The target is an aldehyde-activating protein from a Rhodospirillaceae bacterium.

Target sequence: MWRRLGWRAACACGSIRYALKAKPLIVHACHCTDCQRLTGGPFVINAWIEKAKVELLSSNPASFKFDTGGRDNSVHFCPQCGTYVWTEYMPGFCFVRACTLDEQNALIPDVHIFARSKQPWLDLPGDIPVHEVYYDRDKVWPDDSLARFAAVTASMK

Starting binder: GKRTEILKKLYEEFDKQFDKYIDIEFTFLMASRDDGDPNPEYVSQYEEFLEFMKIYNLLKKLLQ

Structure prediction before any mutation:
Amino acid sequence: MWRRLGWRAACACGSIRYALKAKPLIVHACHCTDCQRLTGGPFVINAWIEKAKVELLSSNPASFKFDTGGRDNSVHFCPQCGTYVWTEYMPGFCFVRACTLDEQNALIPDVHIFARSKQPWLDLPGDIPVHEVYYDRDKVWPDDSLARFAAVTASMK
Amino acid sequence: GKRTEILKKLYEEFDKQFDKYIDIEFTFLMASRDDGDPNPEYVSQYEEFLEFMKIYNLLKKLLQ
Repeated sequence: MWRRLGWRAACACGSIRYALKAKPLIVHACHCTDCQRLTGGPFVINAWIEKAKVELLSSNPASFKFDTGGRDNSVHFCPQCGTYVWTEYMPGFCFVRACTLDEQNALIPDVHIFARSKQPWLDLPGDIPVHEVYYDRDKVWPDDSLARFAAVTASMK
Repeated sequence: GKRTEILKKLYEEFDKQFDKYIDIEFTFLMASRDDGDPNPEYVSQYEEFLEFMKIYNLLKKLLQ
């Protein structure tokens, strides 16, 4: 069976539907305290992707603004069931909740970030890099992701 | 004139560094998501980004 164009996703009730039209630039497991409080879980898996590569297949999600480091973070969610679907924090990009994919385990984290705030009872696998806070993009991202990132940011000139 | 040529050269040099400074901004924003104090290295680089953008935007305005 040949590879599909994009990954389909939905909130828990199915009323918000969307598709990733490309592989994510990078997949984070984020242990920060904001992610924990916003979701009530021990970490969040965020797929960093160009906003233009997220295709909405339904009505728009609802959103609210959350203050992240002195900047607005738009948290998008299903108003029917409350599922968080993505955030918009960096201009031109979305951080999609990886576990809203129809294949909920299709995206494996490339790195753990903000491990300084990781739940102490949680042991992480040794084969995925772990950062206390964050990392150097040039050392972590594959070349095609770096080129895609540069294409988005070039439009901001 | 001669002033305009100097400004265009300065703008071109700043434009070559745009990707570097955007990377610095996005890294700082990601590193500032937690309640903890940001790494001093990220803060210092972000201050350089702010100065870069001031000059870059001024050059764009002067060359409009």

Every structure and binding outcome here comes from computation, and nothing was measured.

The binder bearing L29→M is predicted to engage the target more tightly than the starting design does. Like leucine, this first-helix methionine lies against the target's R71, Y89 and M90, with a backbone hydrogen bond to Y89. Elsewhere, binder F26 reaches target M156 and binder Y46 hydrogen-bonds to R71, so the flexible side chain may let the binder settle closer. This becomes the current lead.

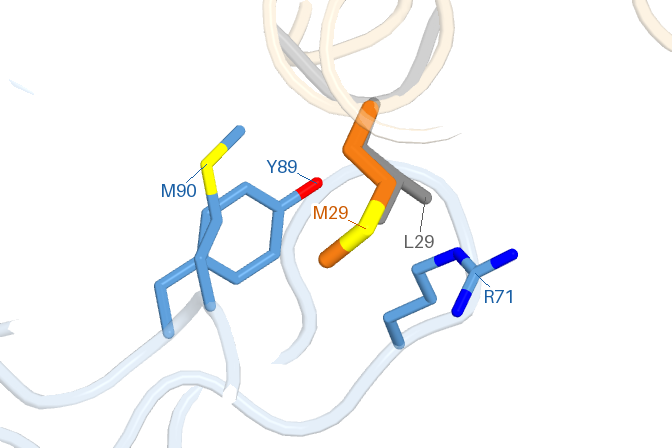
L29→M beside target R71, Y89 and M90, with the old side chain gray, the new one orange and target residues blue. In every panel, a dashed line is a polar contact in that particular model; a bond that most other predictions lack is treated as absent in the text.

If S32→L/R33→H is applied, predicted binding drops sharply. Both edits sit in the loop after the binder's first helix. Leucine presses against target G69, while histidine trades target T68 for C32 and Y89. The loop may accommodate these shapes poorly, but neither edit can be blamed individually.

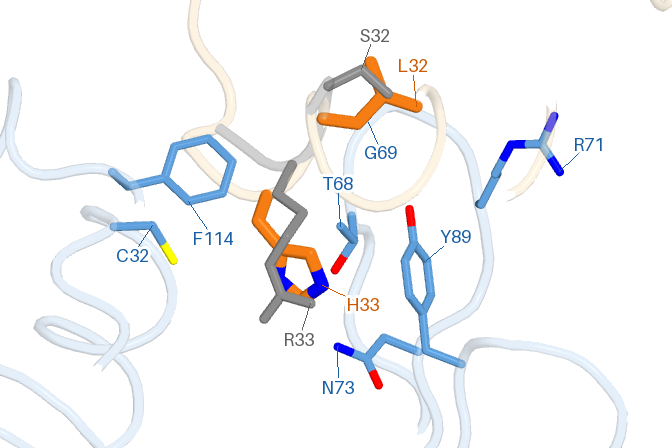
S32→L/R33→H near target C32, T68, G69, Y89 and F114.

For the F18→W/R33→Q/D34→E variant, binding probably improves. Tryptophan keeps the target's M156 and K157 and adds a hydrogen bond to the T153 backbone. Glutamine retains arginine's partners, target T68 and F114. The longer glutamate forms a salt bridge with target R116 and a hydrogen bond to S117, both missing in the previous lead. The credit can't be divided, and all three edits carry forward.

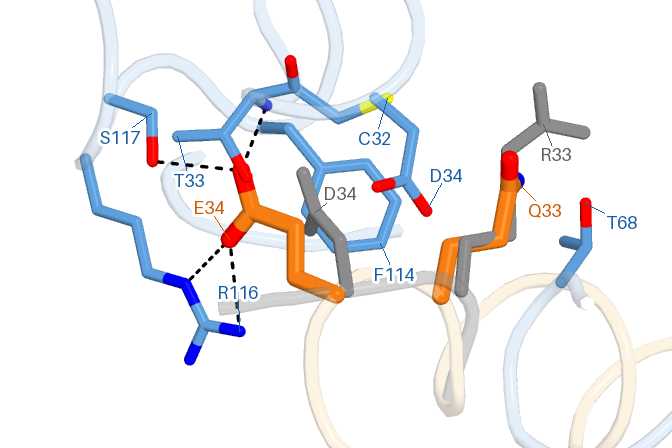
R33→Q/D34→E among target T33, T68, F114, R116 and S117.

With Q33→M, computed affinity holds steady. Methionine adds contact with target Y89 and a backbone hydrogen bond to G69, but the binder's Y46 loses its bond to R71. The gains and losses may cancel, and glutamine stays.

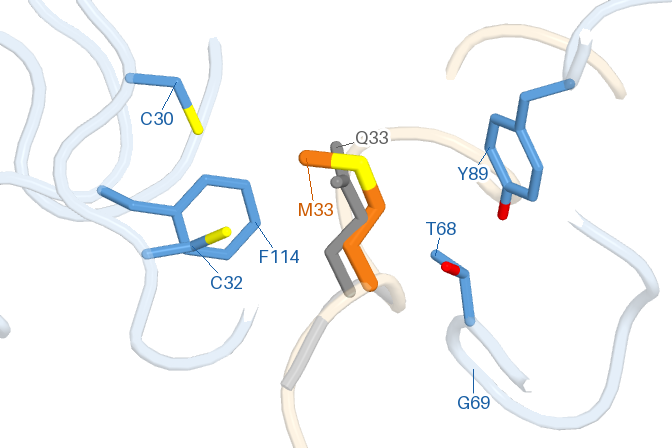
Q33→M beside target T68, G69, Y89 and F114.

The predicted effect of R3→S/Y11→V/D37→R is neutral. Binder positions 3 and 11 make no lasting contact with the target. The new loop arginine meets the like-charged target R116, and binder D15 loses its salt bridge to K157, apparently at little net cost. The current lead stands.

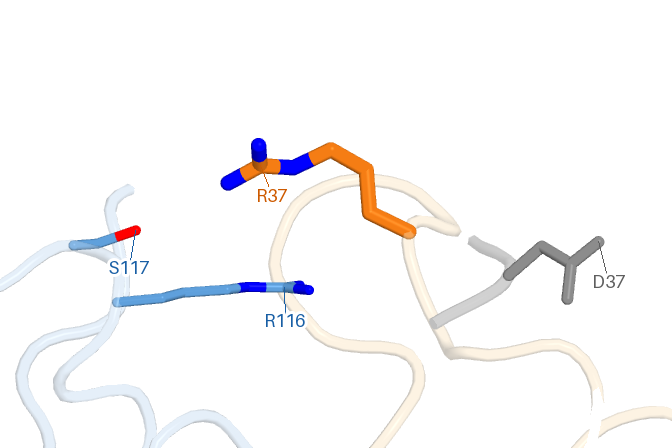
D37→R near target R116 and S117, with the old binder laid onto the new pose.

The D15→S/Q33→R/E34→I/Y56→E change seems to hurt badly, and the prediction finds no reliable placement for the binder. Serine and isoleucine cannot recreate the salt bridges to target K157 and R116, and isoleucine also lacks glutamate's hydrogen-bonding tip. That is a plausible cause, though four simultaneous edits leave it uncertain.

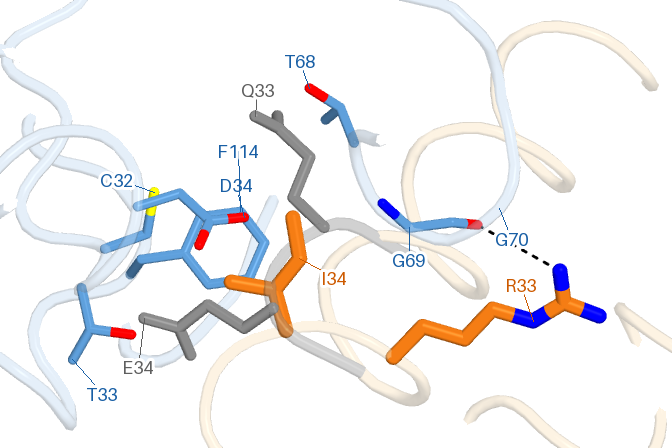
Q33→R/E34→I near target C32, T33, T68 and F114.

The binder bearing I22→W/D23→E/F26→L/Q33→M is expected to hold the target far less tightly than the current lead does. F26 nestles among the target's M90, F93, F149, T153 and M156, whereas leucine reaches only W48 and R137. Tryptophan covers some of the vacated surface, and E23 keeps the salt bridge to R137. Since Q33→M alone was neutral, suspicion falls on the reshaped hydrophobic face of the helix.

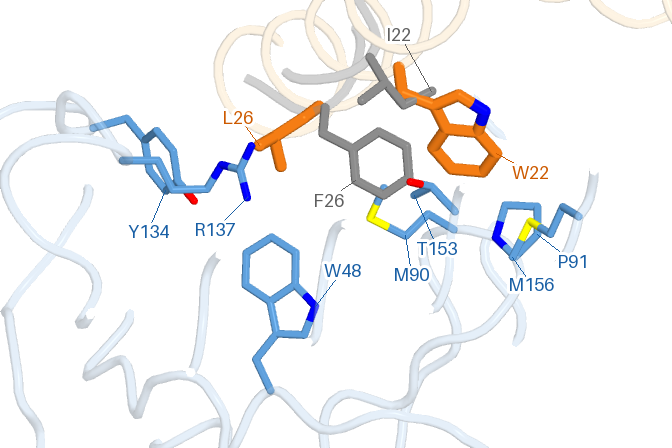
I22→W/F26→L among target W48, M90, P91, R137, T153 and M156.

If T27→V/M30→K/D35→N is applied, predicted binding falls steeply and no dependable complex emerges. Binder M30 normally sits among the target's W48, M90, F95 and Y134. Burying a lysine's charge in such greasy surroundings is costly, making it the likeliest culprit, although it isn't tested alone.

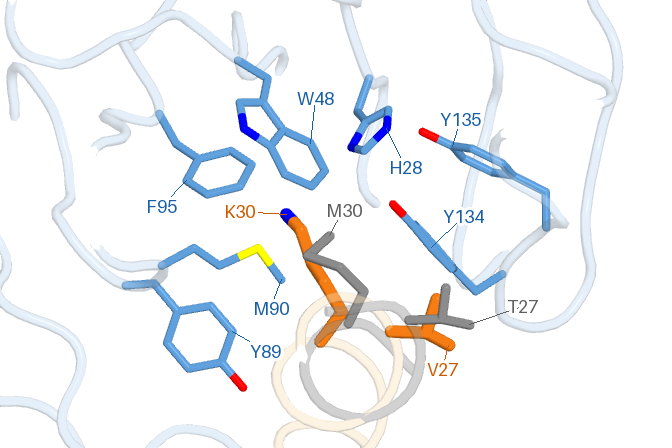
T27→V/M30→K near target W48, M90, F95 and Y134, with the variant laid onto the earlier design's pose.

For the S32→A/D37→R variant, binding probably persists unchanged. Alanine only grazes target G69, as serine did, and position 37 has no stable partner before or after. Neither edit is kept.

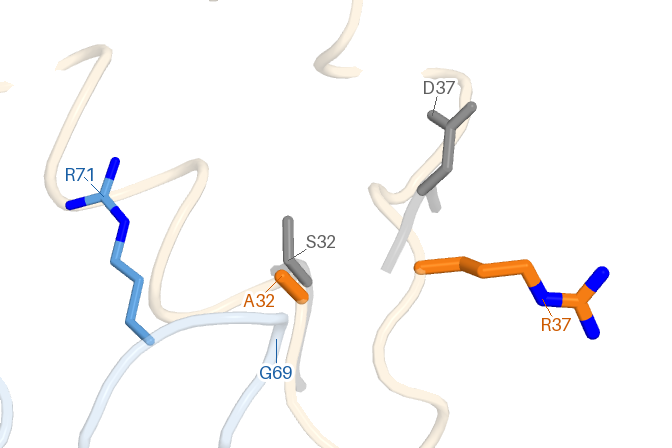
S32→A/D37→R, with target G69 and R71.

With D19→G/A31→G/E34→Q, computed affinity declines sharply. Glutamine still hydrogen-bonds to target S117 but, being neutral, gives up the R116 salt bridge. The glycines replace residues at the fringe of the interface, yet their flexibility could loosen the binder's first helix. Either effect may contribute.

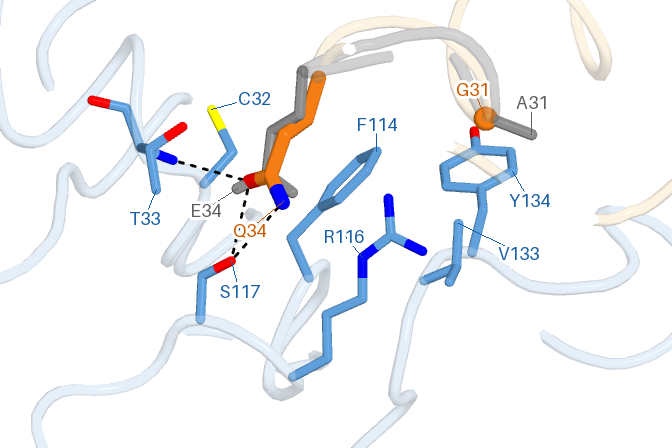
A31→G/E34→Q near target F114, R116, S117, V133 and Y134.

The predicted effect of D23→E/F26→E, judged against the current lead, is a reduction. E26 finds polar partners in target Y134 and R137 but abandons F93, F149, T153 and M156. Meanwhile E23 loses R137 and ends up near the target's acidic D136 and D138. The new polar bonds apparently don't repay the lost aromatic packing and the charge repulsion.

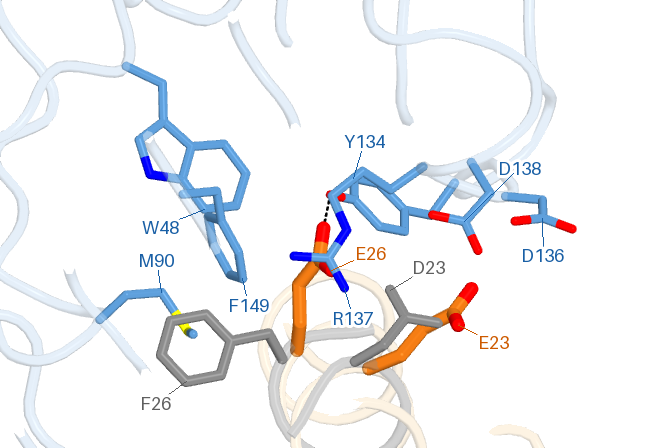
D23→E/F26→E near target Y134, D136, R137, D138 and F149.

The D19→N/F26→M/S32→Y/E34→R change seems very damaging, leaving no trustworthy modelled arrangement to inspect. It removes the aromatic ring at binder position 26, adds bulk to the loop, and puts a positive charge where glutamate paired with target R116. Any of these could be responsible.

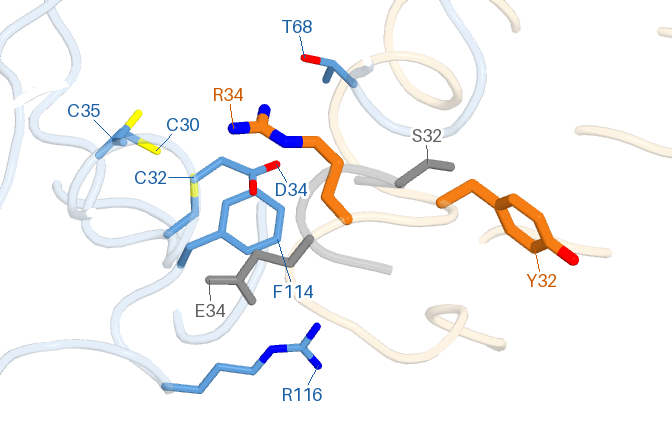
S32→Y/E34→R near target C32, D34, T68, F114 and R116.

The binder bearing D23→N/E25→L/D35→P/L58→E is predicted to engage the target more tightly than the current lead does. Asparagine hydrogen-bonds to target R137 without bringing a negative charge to its acidic neighbors. The other new residues make no sustained contact, though proline may stiffen the loop. Binder D19 now forms a salt bridge with R137, D37 forms one with R116, and I22 reaches M156. The gain belongs to the set, and all four edits join the lead.

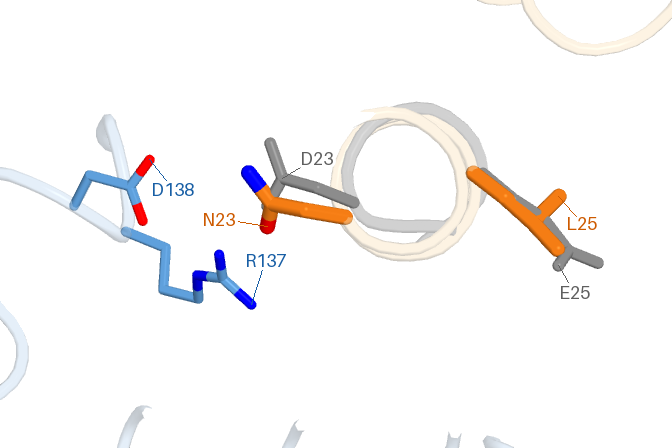
D23→N/E25→L near target R137 and D138.

If A31→L/S32→A is applied, predicted binding goes down a long way. Despite its size, leucine still only skims the target's F114, V133 and Y134. Binder position 32 loses a backbone hydrogen bond to target R71, and farther along the helix the D19 salt bridge and I22's contact with M156 disappear, suggesting that the helix has shifted.

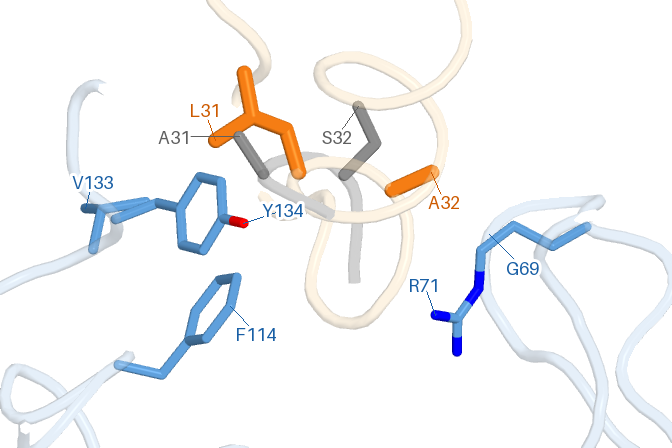
A31→L/S32→A near target G69, R71, F114, V133 and Y134.

For S32→A alone, binding probably deteriorates. The R71 hydrogen bond, the D19 salt bridge and I22's contact with target M156 vanish again. Alanine was tolerated earlier, when that hydrogen bond was absent, so serine may support a loop shape particular to this lead. The loss is smaller than in the previous candidate, implying that A31→L did additional harm there.

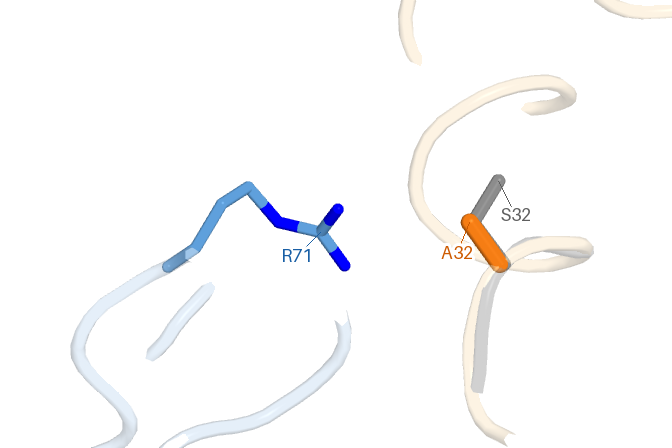
S32→A beside target R71.

With N23→E/F26→V/E34→S/D37→Y, computed affinity declines steeply. Of phenylalanine's many partners, valine retains only target F149. Serine and tyrosine forfeit the salt bridges to target R116, and E23 pairs with R137 while binder D19 lets go of it. Both the helix and the loop appear to lose their hold.

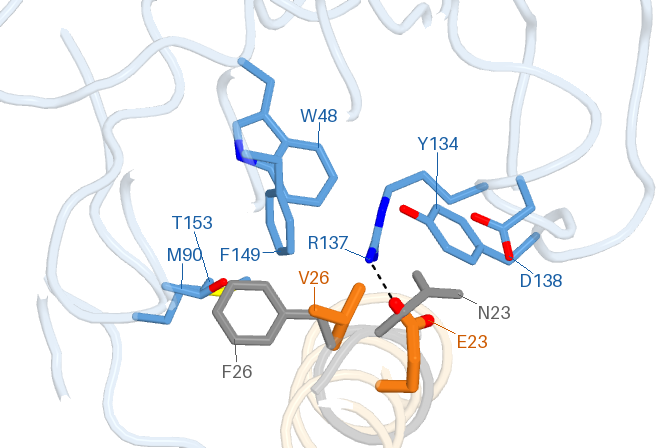
N23→E/F26→V among target W48, M90, R137, F149 and T153.

The predicted effect of M29→L/A31→L/E34→D is a reduction in binding. L29 loses target Y89 and the backbone hydrogen bonds that methionine made, while L31 leans on F114. Aspartate preserves the links to target R116 and S117, so the edits at 29 and 31 look more suspect, in line with earlier candidates. The current lead is unchanged.

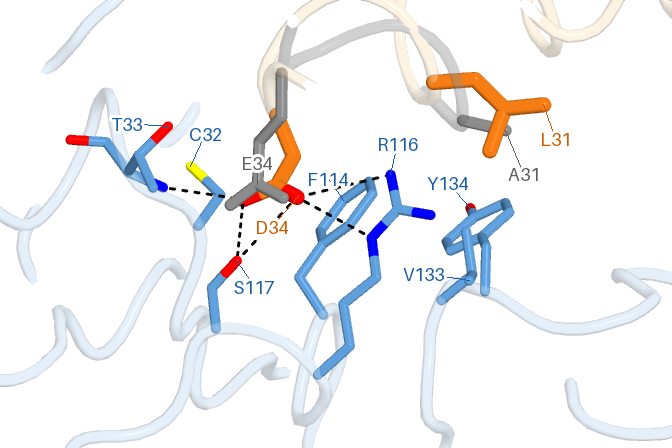
A31→L/E34→D near target T33, F114, R116, S117 and Y134.

The M29→F/M30→L change seems to help predicted binding. Phenylalanine lies against the target's R71, Y89 and M90 and keeps the backbone hydrogen bond to Y89, while leucine fills the same hydrophobic pocket as methionine. Binder I22 picks up target F149, and A31 settles against Y134. Less flexible side chains may fit these surfaces at lower cost, though the edits are never separated. Both are kept.

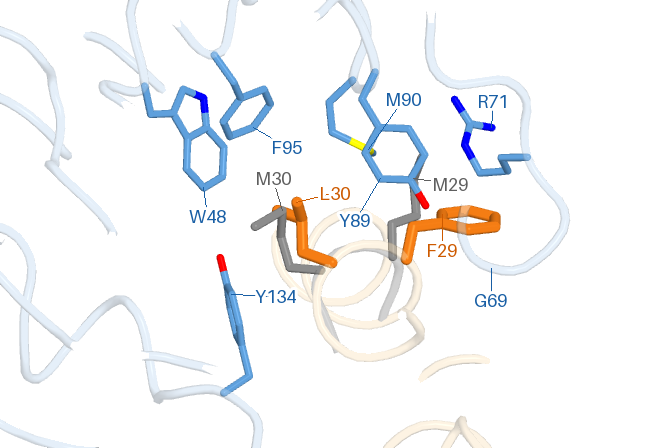
M29→F/M30→L among target W48, R71, Y89, M90, F95 and Y134.

That candidate is the best overall, with a confidently modelled interface and far better predicted binding than the starting design. It carries F18→W/D23→N/E25→L/L29→F/M30→L/R33→Q/D34→E/D35→P/L58→E.

Final binder: GKRTEILKKLYEEFDKQWDKYINILFTFFLASQEPGDPNPEYVSQYEEFLEFMKIYNELKKLLQ

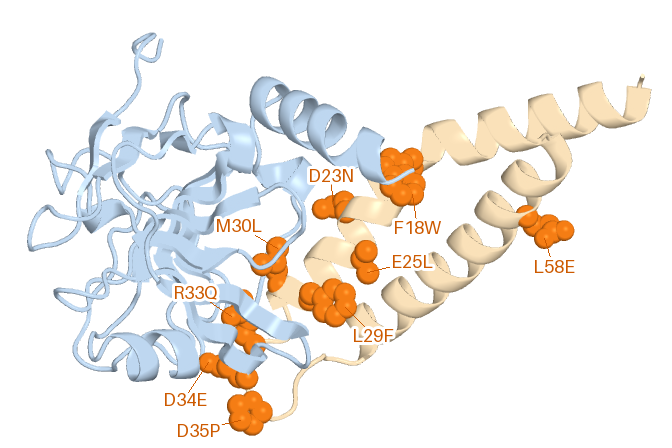
The final complex, with the target pale blue, the binder pale orange and side chains that differ from the start as orange spheres.

Against this target, the predictions favor a helix with a hydrophobic face built from binder positions 18, 22, 26, 29 and 30. They favor tryptophan at 18 and isoleucine at 22 near target T153 and M156, phenylalanine at 26 against F93 and F149, methionine or phenylalanine at 29 beside Y89, and leucine or methionine at 30 against W48 and F95.

Around that face, the favored designs offer acids to the target's basic residues: D15 to K157, D19 to R137, and E34 and D37 to R116, with position 34 looking the most important. Neutral asparagine suits binder position 23, alanine 31 and serine 32, while 33 accepts glutamine or methionine.

The predictions argue against replacing F26, putting charge at 30, removing the acid at 34, or adding bulk at 31 and 32. Most of those warnings come from combined edits, so they are firmer as a pattern than as verdicts on single residues.